Variants of a minibinder against a four-helix bundle protein

The target is a four-helix bundle protein from Bacteroidota, or possibly one domain of it.

Target sequence: MEKSEFVESIKKRTKQLAVDIILLYDEIQKTEATRVIGRQLIRSATSTAANYRAACISRSKKEFFSKMSIVVEEADETLFWLEILNDSNLVSVKHLTPLINEALEIVKIVSKARKSTGTNN

Starting binder, 92 residues: GRRLSRRDLLRIIRSPDAGRVLNEVLSRQEDPAEALGLAIVAAMAYAARHGDPESFAREALRVLRENGASDEERDRFLSFLSRRYDLRSLLQ

Here is the predicted structure of the unmutated complex.
Amino acid sequence: MEKSEFVESIKKRTKQLAVDIILLYDEIQKTEATRVIGRQLIRSATSTAANYRAACISRSKKEFFSKMSIVVEEADETLFWLEILNDSNLVSVKHLTPLINEALEIVKIVSKARKSTGTNN
Amino acid sequence: GRRLSRRDLLRIIRSPDAGRVLNEVLSRQEDPAEALGLAIVAAMAYAARHGDPESFAREALRVLRENGASDEERDRFLSFLSRRYDLRSLLQ
């Protein structure tokens, strides 16, 4: 796979994960607890997608590393809140597992991308 | 009204004095519904990590009261958690 095709695929995957999380939140029962978790989930997932796109138009390796550091943190936070939802049994939603798996894969991908930039200074 | 961050939640569940850290986070909340939601999420996360929902729920109820939670809000907290954990000792 060409590097540019891979980058475009990650832009699409991070955006789609954010959309899937918004749709998940729309479907779950709203309680004081699910509202707290859901707002954090949506914020971090949309931030992951937005900052990944921003990193892709960086003008320097330093800027890319800085933006990717944000992406890594926000992607990991997205995974964290999905895991809190799952562990708490607040929702009986069979499709949490696919979202958790996708979030985990994204964390690995963006962590590797940031690490590669850091080692090639 | 500052929202619960992952950093705050991890500080709460990892602290040997989780009640004190919860109090620090809740003291910054102006919205009672946000404070209640934060306390519930913290209690569930604590229970998931430590397997002891009762001890933290007791601390969280105290912290909610100290931060101005009404009797109704504290009853909702306990009712919510009791559907998932055996907290009958806190009711009696």
């Amino acid at each position: 796979m060409e590097k540019s095709e891979f980058v475009e695929s990650i832009k699409k995957r991070t955006k789609q994960l954010a959309v899937d999380i918004i749709l998940l939140y729309d479907e779950i029962q709203k309680t004081e607890a699910t509202r707290v978790i859901g707002r954090q989930l949506i914020r971090s997932a949309t931030s992951t997608a937005a900052n990944y796109r921003a990193a892709c138009i960086s003008r320097s390796k330093k800027e890319f590393f800085s933006k990717m550091s944000i992406v890594v943190e926000e992607a990991d936070e997205t995974l964290f809140w999905l895991e809190i939802l799952n562990d708490s049994n607040l929702v009986s939603v069979k499709h949490l597992t696919p979202l958790i798996n996708e979030a985990l894969e994204i964390v690995k991908i963006v962590s590797k991308a940031r690490k590669s930039t850091g080692t090639n200074n | 009204g500052r929202r619960l961050s992952r950093r705050d939640l991890l500080r709460i569940i990892r602290s040997p004095d989780a009640g004190r850290v919860l109090n620090e986070v809740l003291s910054r909340q102006e919205d009672p519904a946000e404070a209640l939601g934060l306390a519930i999420v913290a209690a569930m996360a604590y229970a998931a990590r430590h397997g002891d929902p009762e001890s933290f729920a007791r601390e969280a109820l105290r912290v909610l009261r100290e931060n101005g939670a009404s009797d109704e809000e504290r009853d909702r907290f306990l009712s919510f958690l009791s559907r998932r954990y055996d907290l009958r000792s806190l009711l009696q």

The site on the target is mostly helical. One stretch supplies Thr31, Glu32, Ala33, Val36, Ile37, Arg39 and Gln40, and another supplies Asp76, Glu77, Phe80, Trp81, Ile84, Asp87, Ser88, Asn89 and Leu90. All structures and effects here come from computation, not from experiment.

Each variant is made from, and compared with, the best design so far, called the reference. Mutations are always in the binder, and target residues are marked as such.

1. Problem: What do L4Y, in a loop, and A48Y, in helix 3, do together? Solution: Predicted binding is far weaker. Leu4 rests against target Val36 and makes a backbone hydrogen bond to target Gln40, while Ala48 only grazes target Asp87. The variant cannot be placed reliably, and neither tyrosine can be blamed alone.

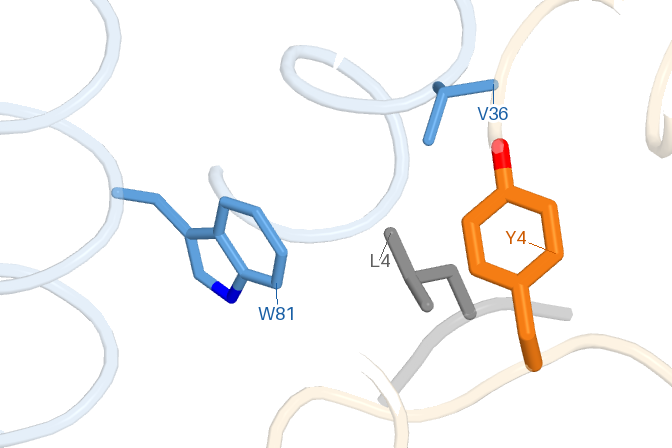
L4Y overlaid on the reference pose, with the old side chain gray, the new one orange, and target Val36 and Trp81 blue. Here and below, any dashes link polar atoms that lie close in one sampled model; only those that persist from model to model count as bonds in the text.

2. Problem: How does the loop mutation S5D fare? Solution: It ranks worse. Ser5 has only marginal contact with target Trp81, and the aspartate's placement is uncertain, so the contacts do not explain the loss.

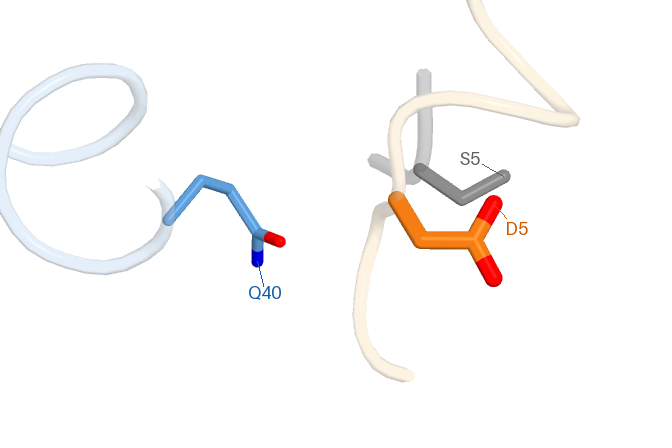
S5D with target Gln40.

3. Problem: What follows when G37A adds a methyl group to helix 3? Solution: The variant is a poorer predicted binder. Gly37 skims target Glu32, Ala33 and Val36. No dependable pose emerges with alanine, perhaps because the helices approach too closely to admit a side chain.

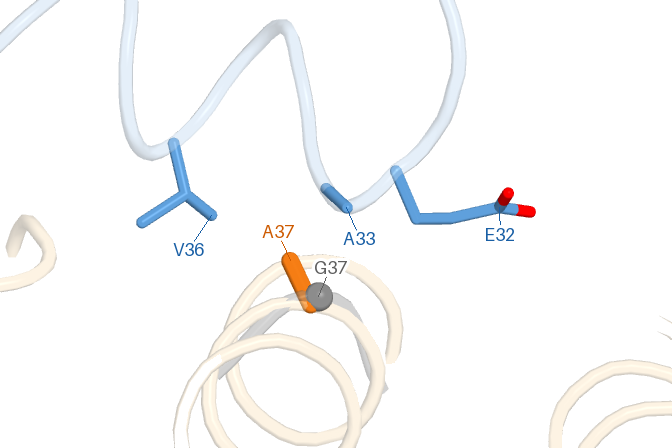
G37A on the reference pose, with target Glu32, Ala33 and Val36.

4. Problem: What is the effect of L36E in helix 3? Solution: By the model, the variant is far less likely to bind. Leu36 lies against target Glu32. The new arrangement is uncertain, but glutamate plausibly trades that packing for repulsion between two acids.

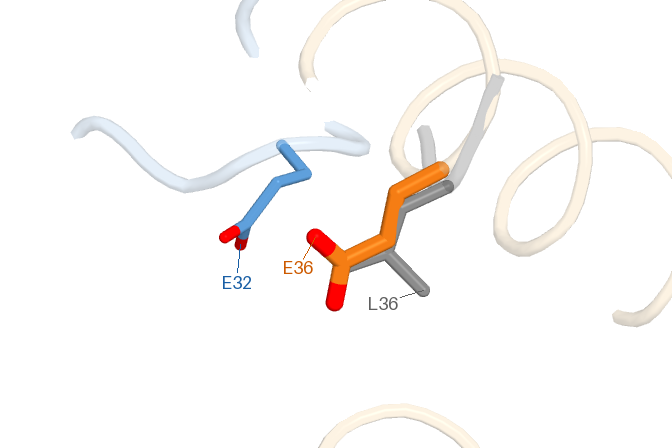
L36E on the reference pose, with target Glu32.

5. Problem: How does V41Y, also in helix 3, compare? Solution: It comes out far behind in the prediction. Val41 nestles among target Ala33, Val36 and Ile37, a hydrophobic patch. Tyrosine yields no trustworthy pose and is probably too large for the space.

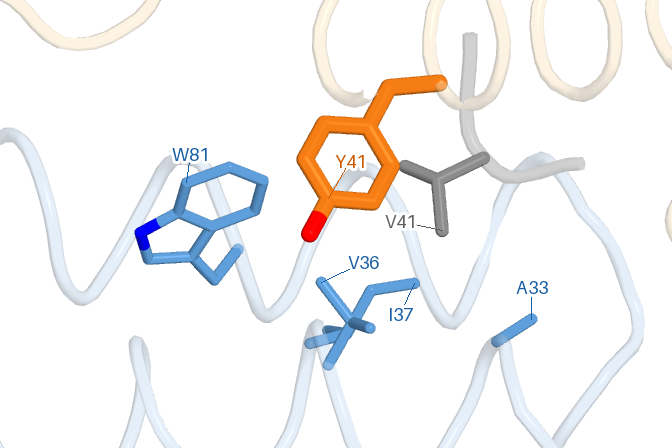
V41Y with target Ala33, Val36, Ile37 and Trp81.

6. Problem: What if G37A is paired with E73D in helix 5? Solution: The pair ranks worse. Binder Glu73 has no consistent target contact, and the variant's pose is unresolved. Since G37A also loses alone, crowding at position 37 could be explanation enough.

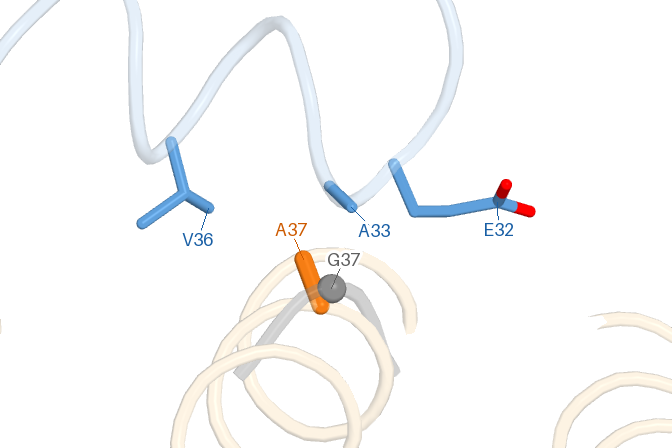
G37A with target Glu32, Ala33 and Val36.

7. Problem: What does M44D do in helix 3? Solution: It weakens predicted binding greatly. Met44 leans on target Ser88 and Leu90. The model cannot settle the new complex, but a short, charged side chain seems ill suited to covering a leucine.

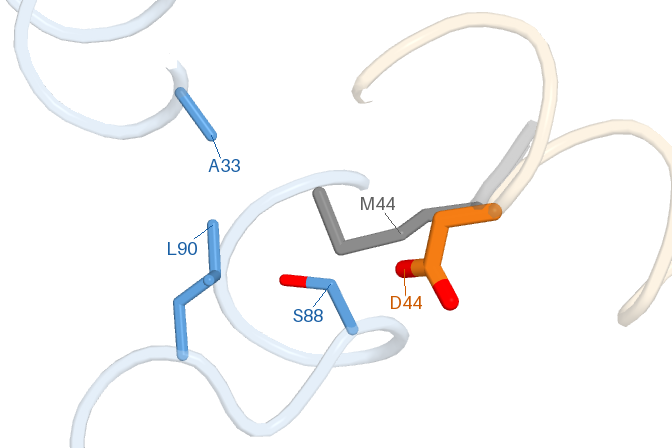
M44D on the reference pose, with target Ala33, Ser88 and Leu90.

8. Problem: How does R6P in helix 1 turn out? Solution: Binding is less likely, by the model. Arg6 forms a salt bridge with target Asp76 and lies along target Glu77 and Phe80. Proline gives no reliable pose and presumably lacks the reach and hydrogen-bond donors to replace those contacts.

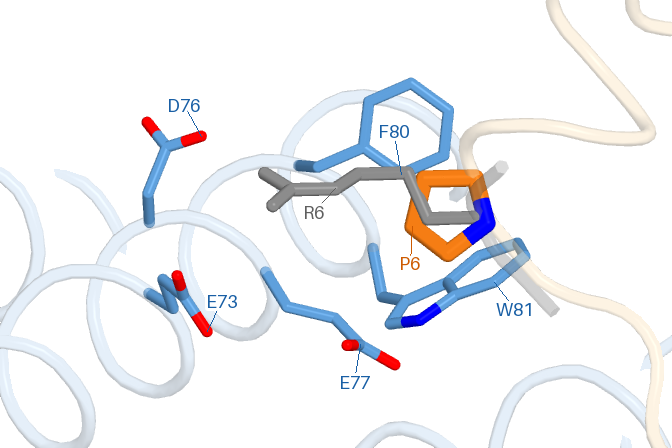
R6P with target Asp76, Glu77, Phe80 and Trp81.

9. Problem: What happens with R76A in helix 5? Solution: The result is a far poorer predicted binder. Binder Arg76 makes a salt bridge with target Glu32, which alanine cannot do. Losing this charge pair is the likely cause, though the new pose is uncertain.

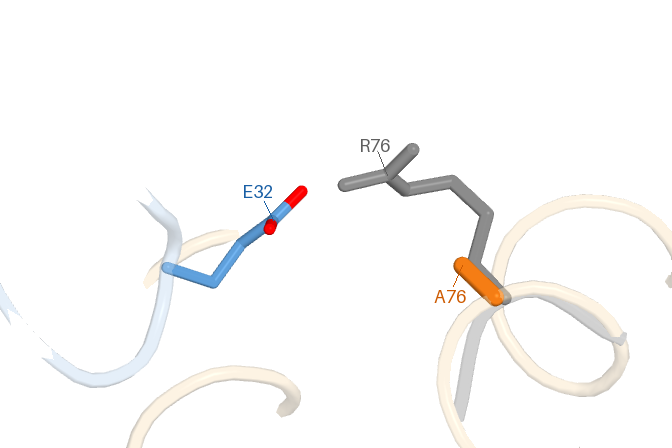
R76A on the reference pose, with target Glu32.

10. Problem: What comes of S5W, which puts a large aromatic ring in the loop? Solution: Predicted binding is weaker. Ser5 hardly meets target Trp81, and the tryptophan cannot be confidently located. Two very different replacements both lose, hinting that serine suits the loop's own shape.

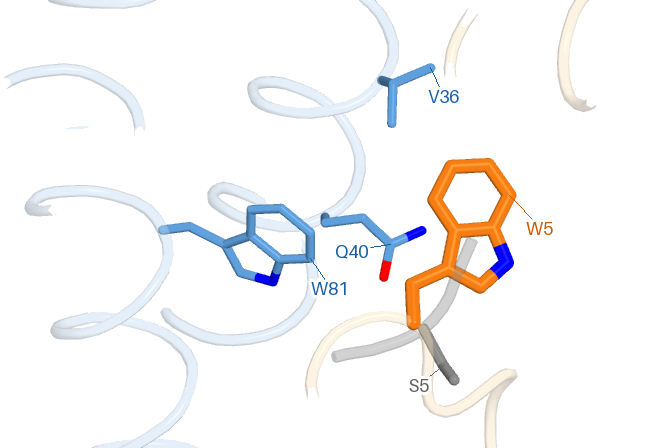
S5W with target Val36, Gln40 and Trp81.

11. Problem: Where does L10F, in helix 1, rank? Solution: It ranks worse, so the starting design is still the reference. Leu10 touches target Phe80. A rigid ring may fit less easily there, but no firm pose is available to show why.

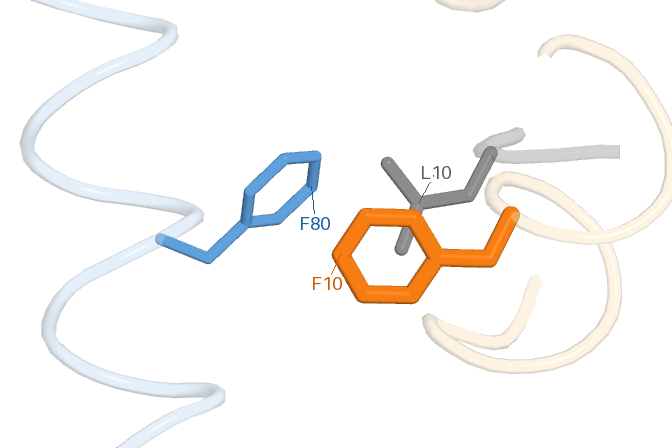
L10F with target Phe80.

12. Problem: What does M44F do in helix 3? Solution: Predicted binding is far stronger, and this variant becomes the reference. Like methionine, Phe44 sits against target Ser88 and Leu90. Its broad hydrophobic ring probably covers that surface better, consistent with aspartate's poor showing. Elsewhere, Arg3 gains packing against target Arg39, and Arg84 shifts its hydrogen bonding from the backbone of target Ser88 and Asn89 to that of target Asp87.

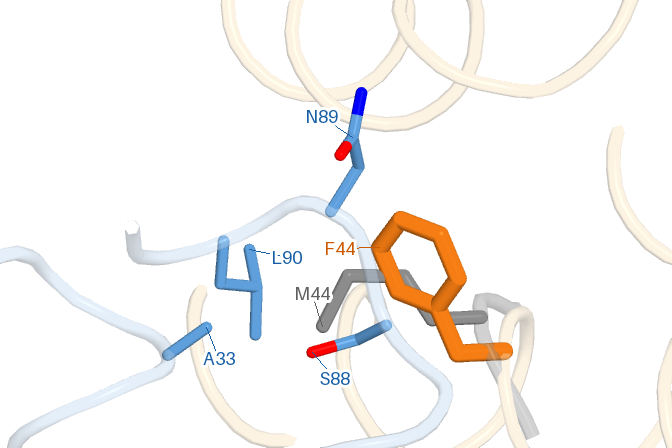
M44F with target Ala33, Ser88, Asn89 and Leu90.

13. Problem: How does G37L in helix 3 fare? Solution: It falls far behind in the prediction. Glycine just brushes target Glu32, Ala33 and Val36, and leucine leaves the binder without a clear placement. As with alanine, lack of room is the likely reason.

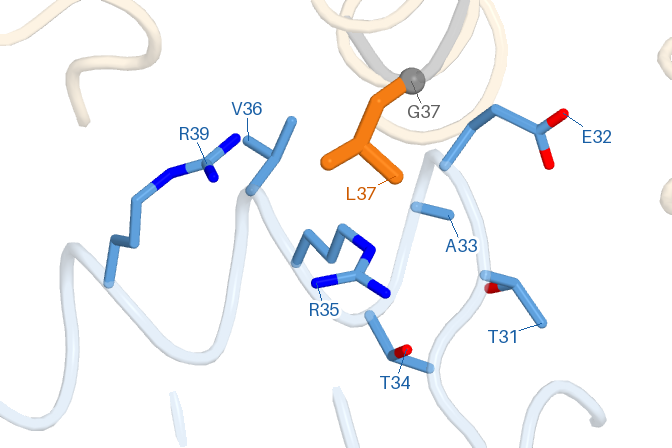
G37L on the reference pose, with target residues including Glu32, Ala33 and Val36.

14. Problem: What about L36S, one position earlier? Solution: The variant ranks far worse. Its pose is uncertain, but serine is probably too short to replace leucine's packing against target Glu32. Serine is uncharged, so repulsion cannot be the only concern at this position.

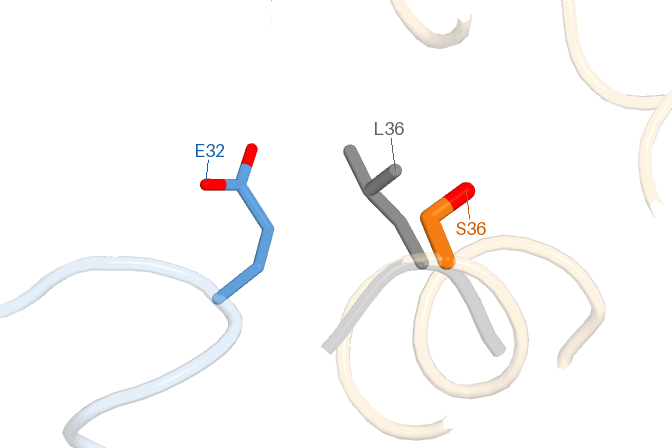
L36S on the reference pose, with target Glu32.

15. Problem: What changes with L38I in helix 3? Solution: The variant is a better predicted binder, and L38I joins M44F in the reference. Leu38 scarcely reaches target Val36, whereas Ile38 packs against it. Branching nearer the backbone appears to put hydrophobic bulk where the valine can meet it.

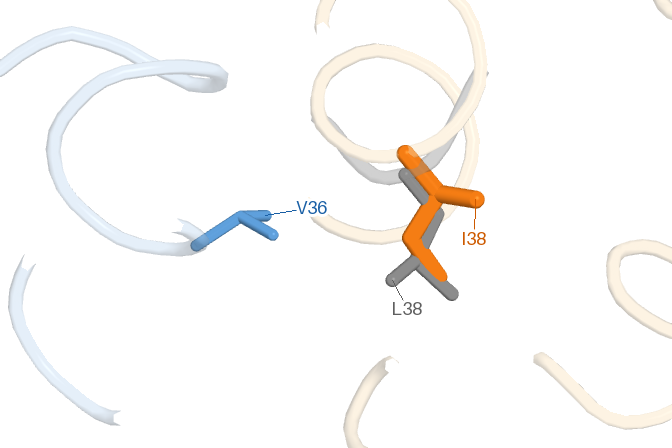
L38I with target Val36.

16. Problem: What do R3M, in the loop, and L36H, in helix 3, do together? Solution: Predicted binding is about the same, and neither is kept. Arg3 sits near the like charge of target Arg39, while neutral Met3 rests on target Arg39 and Gln40. His36 retains the packing against target Glu32 and adds a hydrogen bond to it, and Ile40 now meets that glutamate too. These seemingly favorable contacts do not explain the tie, and the two effects could be small or could cancel.

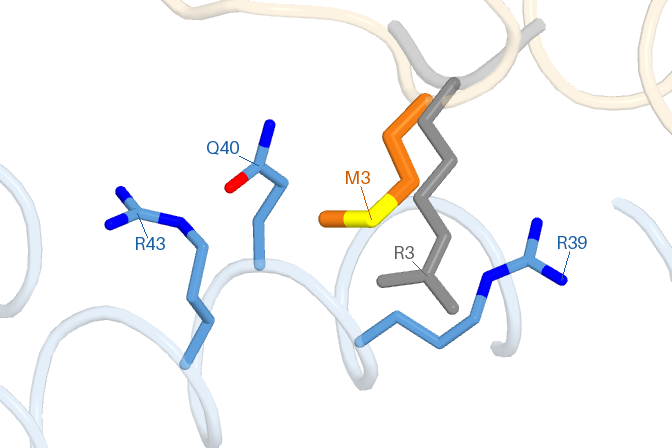
R3M with target Arg39, Gln40 and Arg43.

17. Problem: How do R6Y and L9M, both in helix 1, compare with the reference? Solution: The pair comes out ahead in the prediction, and both are carried forward. Tyr6 replaces the salt bridge to target Asp76 with a hydrogen bond, stays against target Glu77 and Phe80, and adds target Trp81. Met9, like leucine, contacts target Phe80 and Trp81. Ile13 takes over from Leu10 on target Phe80, and Leu4 loses its packing against target Val36 and Trp81. Better coverage of the aromatic patch may explain the gain, but neither mutation can be credited alone.

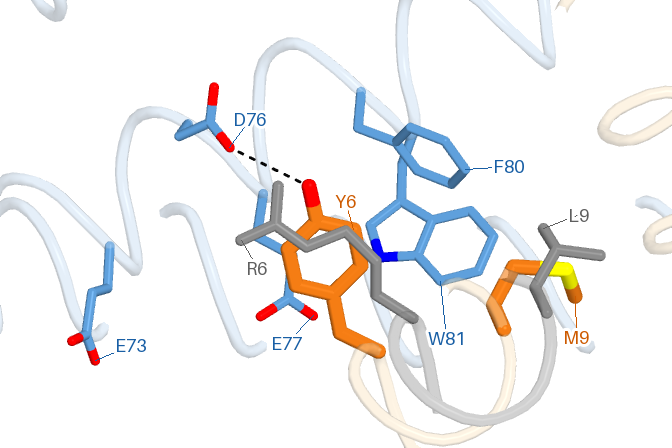
R6Y and L9M with target Asp76, Glu77, Phe80 and Trp81.

18. Problem: What results from G37S with I40V, both in helix 3? Solution: Predicted binding is far weaker. Ser37 presses against target Glu32 and Val36 and hydrogen bonds to the glutamate's backbone, while Val40 nearly loses isoleucine's contact with target Ala33. Tyr6 and Met9 lose their packing against target Trp81, as does Ile13 against target Phe80, although Leu4 regains target Val36. Serine may wedge the surfaces apart and valine may leave a gap, but their shares cannot be separated.

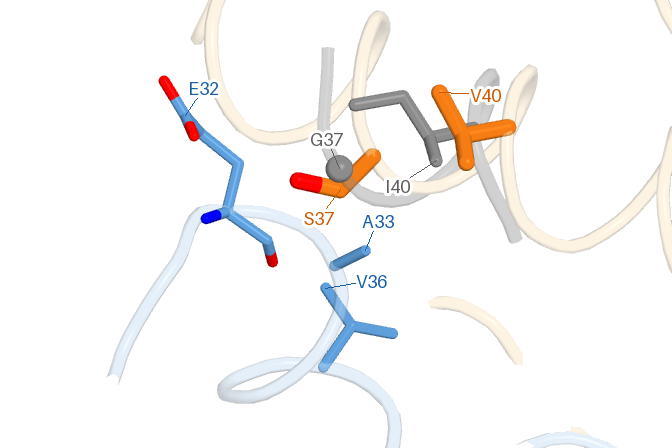
G37S and I40V with target Glu32, Ala33 and Val36.

The best design overall is variant 17, which carries R6Y, L9M, L38I and M44F. It ranks far better than the start, and its interface is predicted with confidence.

Final sequence: GRRLSYRDMLRIIRSPDAGRVLNEVLSRQEDPAEALGIAIVAAFAYAARHGDPESFAREALRVLRENGASDEERDRFLSFLSRRYDLRSLLQ

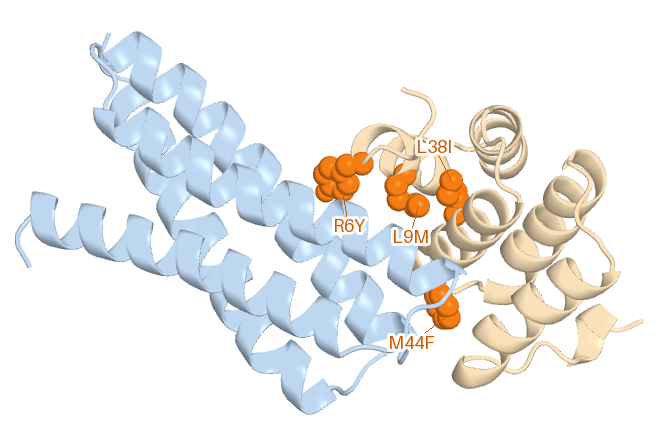
The final complex, with the target pale blue, the binder pale orange, and the side chains that differ from the start as orange spheres.

Against this target, the predictions favor a closely fitted hydrophobic face on helix 3. Ile38, Ile40 and Val41 cover the patch formed by target Ala33, Val36 and Ile37, with glycine at the close approach of position 37. Phe44, beside target Ser88, brings the largest gain. On helix 1, Tyr6 and Met9 are favored as a pair over target Phe80 and Trp81, with Ile13 alongside and a hydrogen bond to target Asp76.

Among the charged contacts, target Glu32 is best served by a positive partner, Arg76, and by a side chain at position 36 large enough to pack against it. Binder Glu34 pairs with target Arg39, though no variant tests it.

The predictions disfavor a side chain at position 37, tyrosine's bulk at 41, acids at 36 or 44, and short replacements at 36 or 76. They also advise against proline at 6, phenylalanine at 10, and aspartate or tryptophan at 5.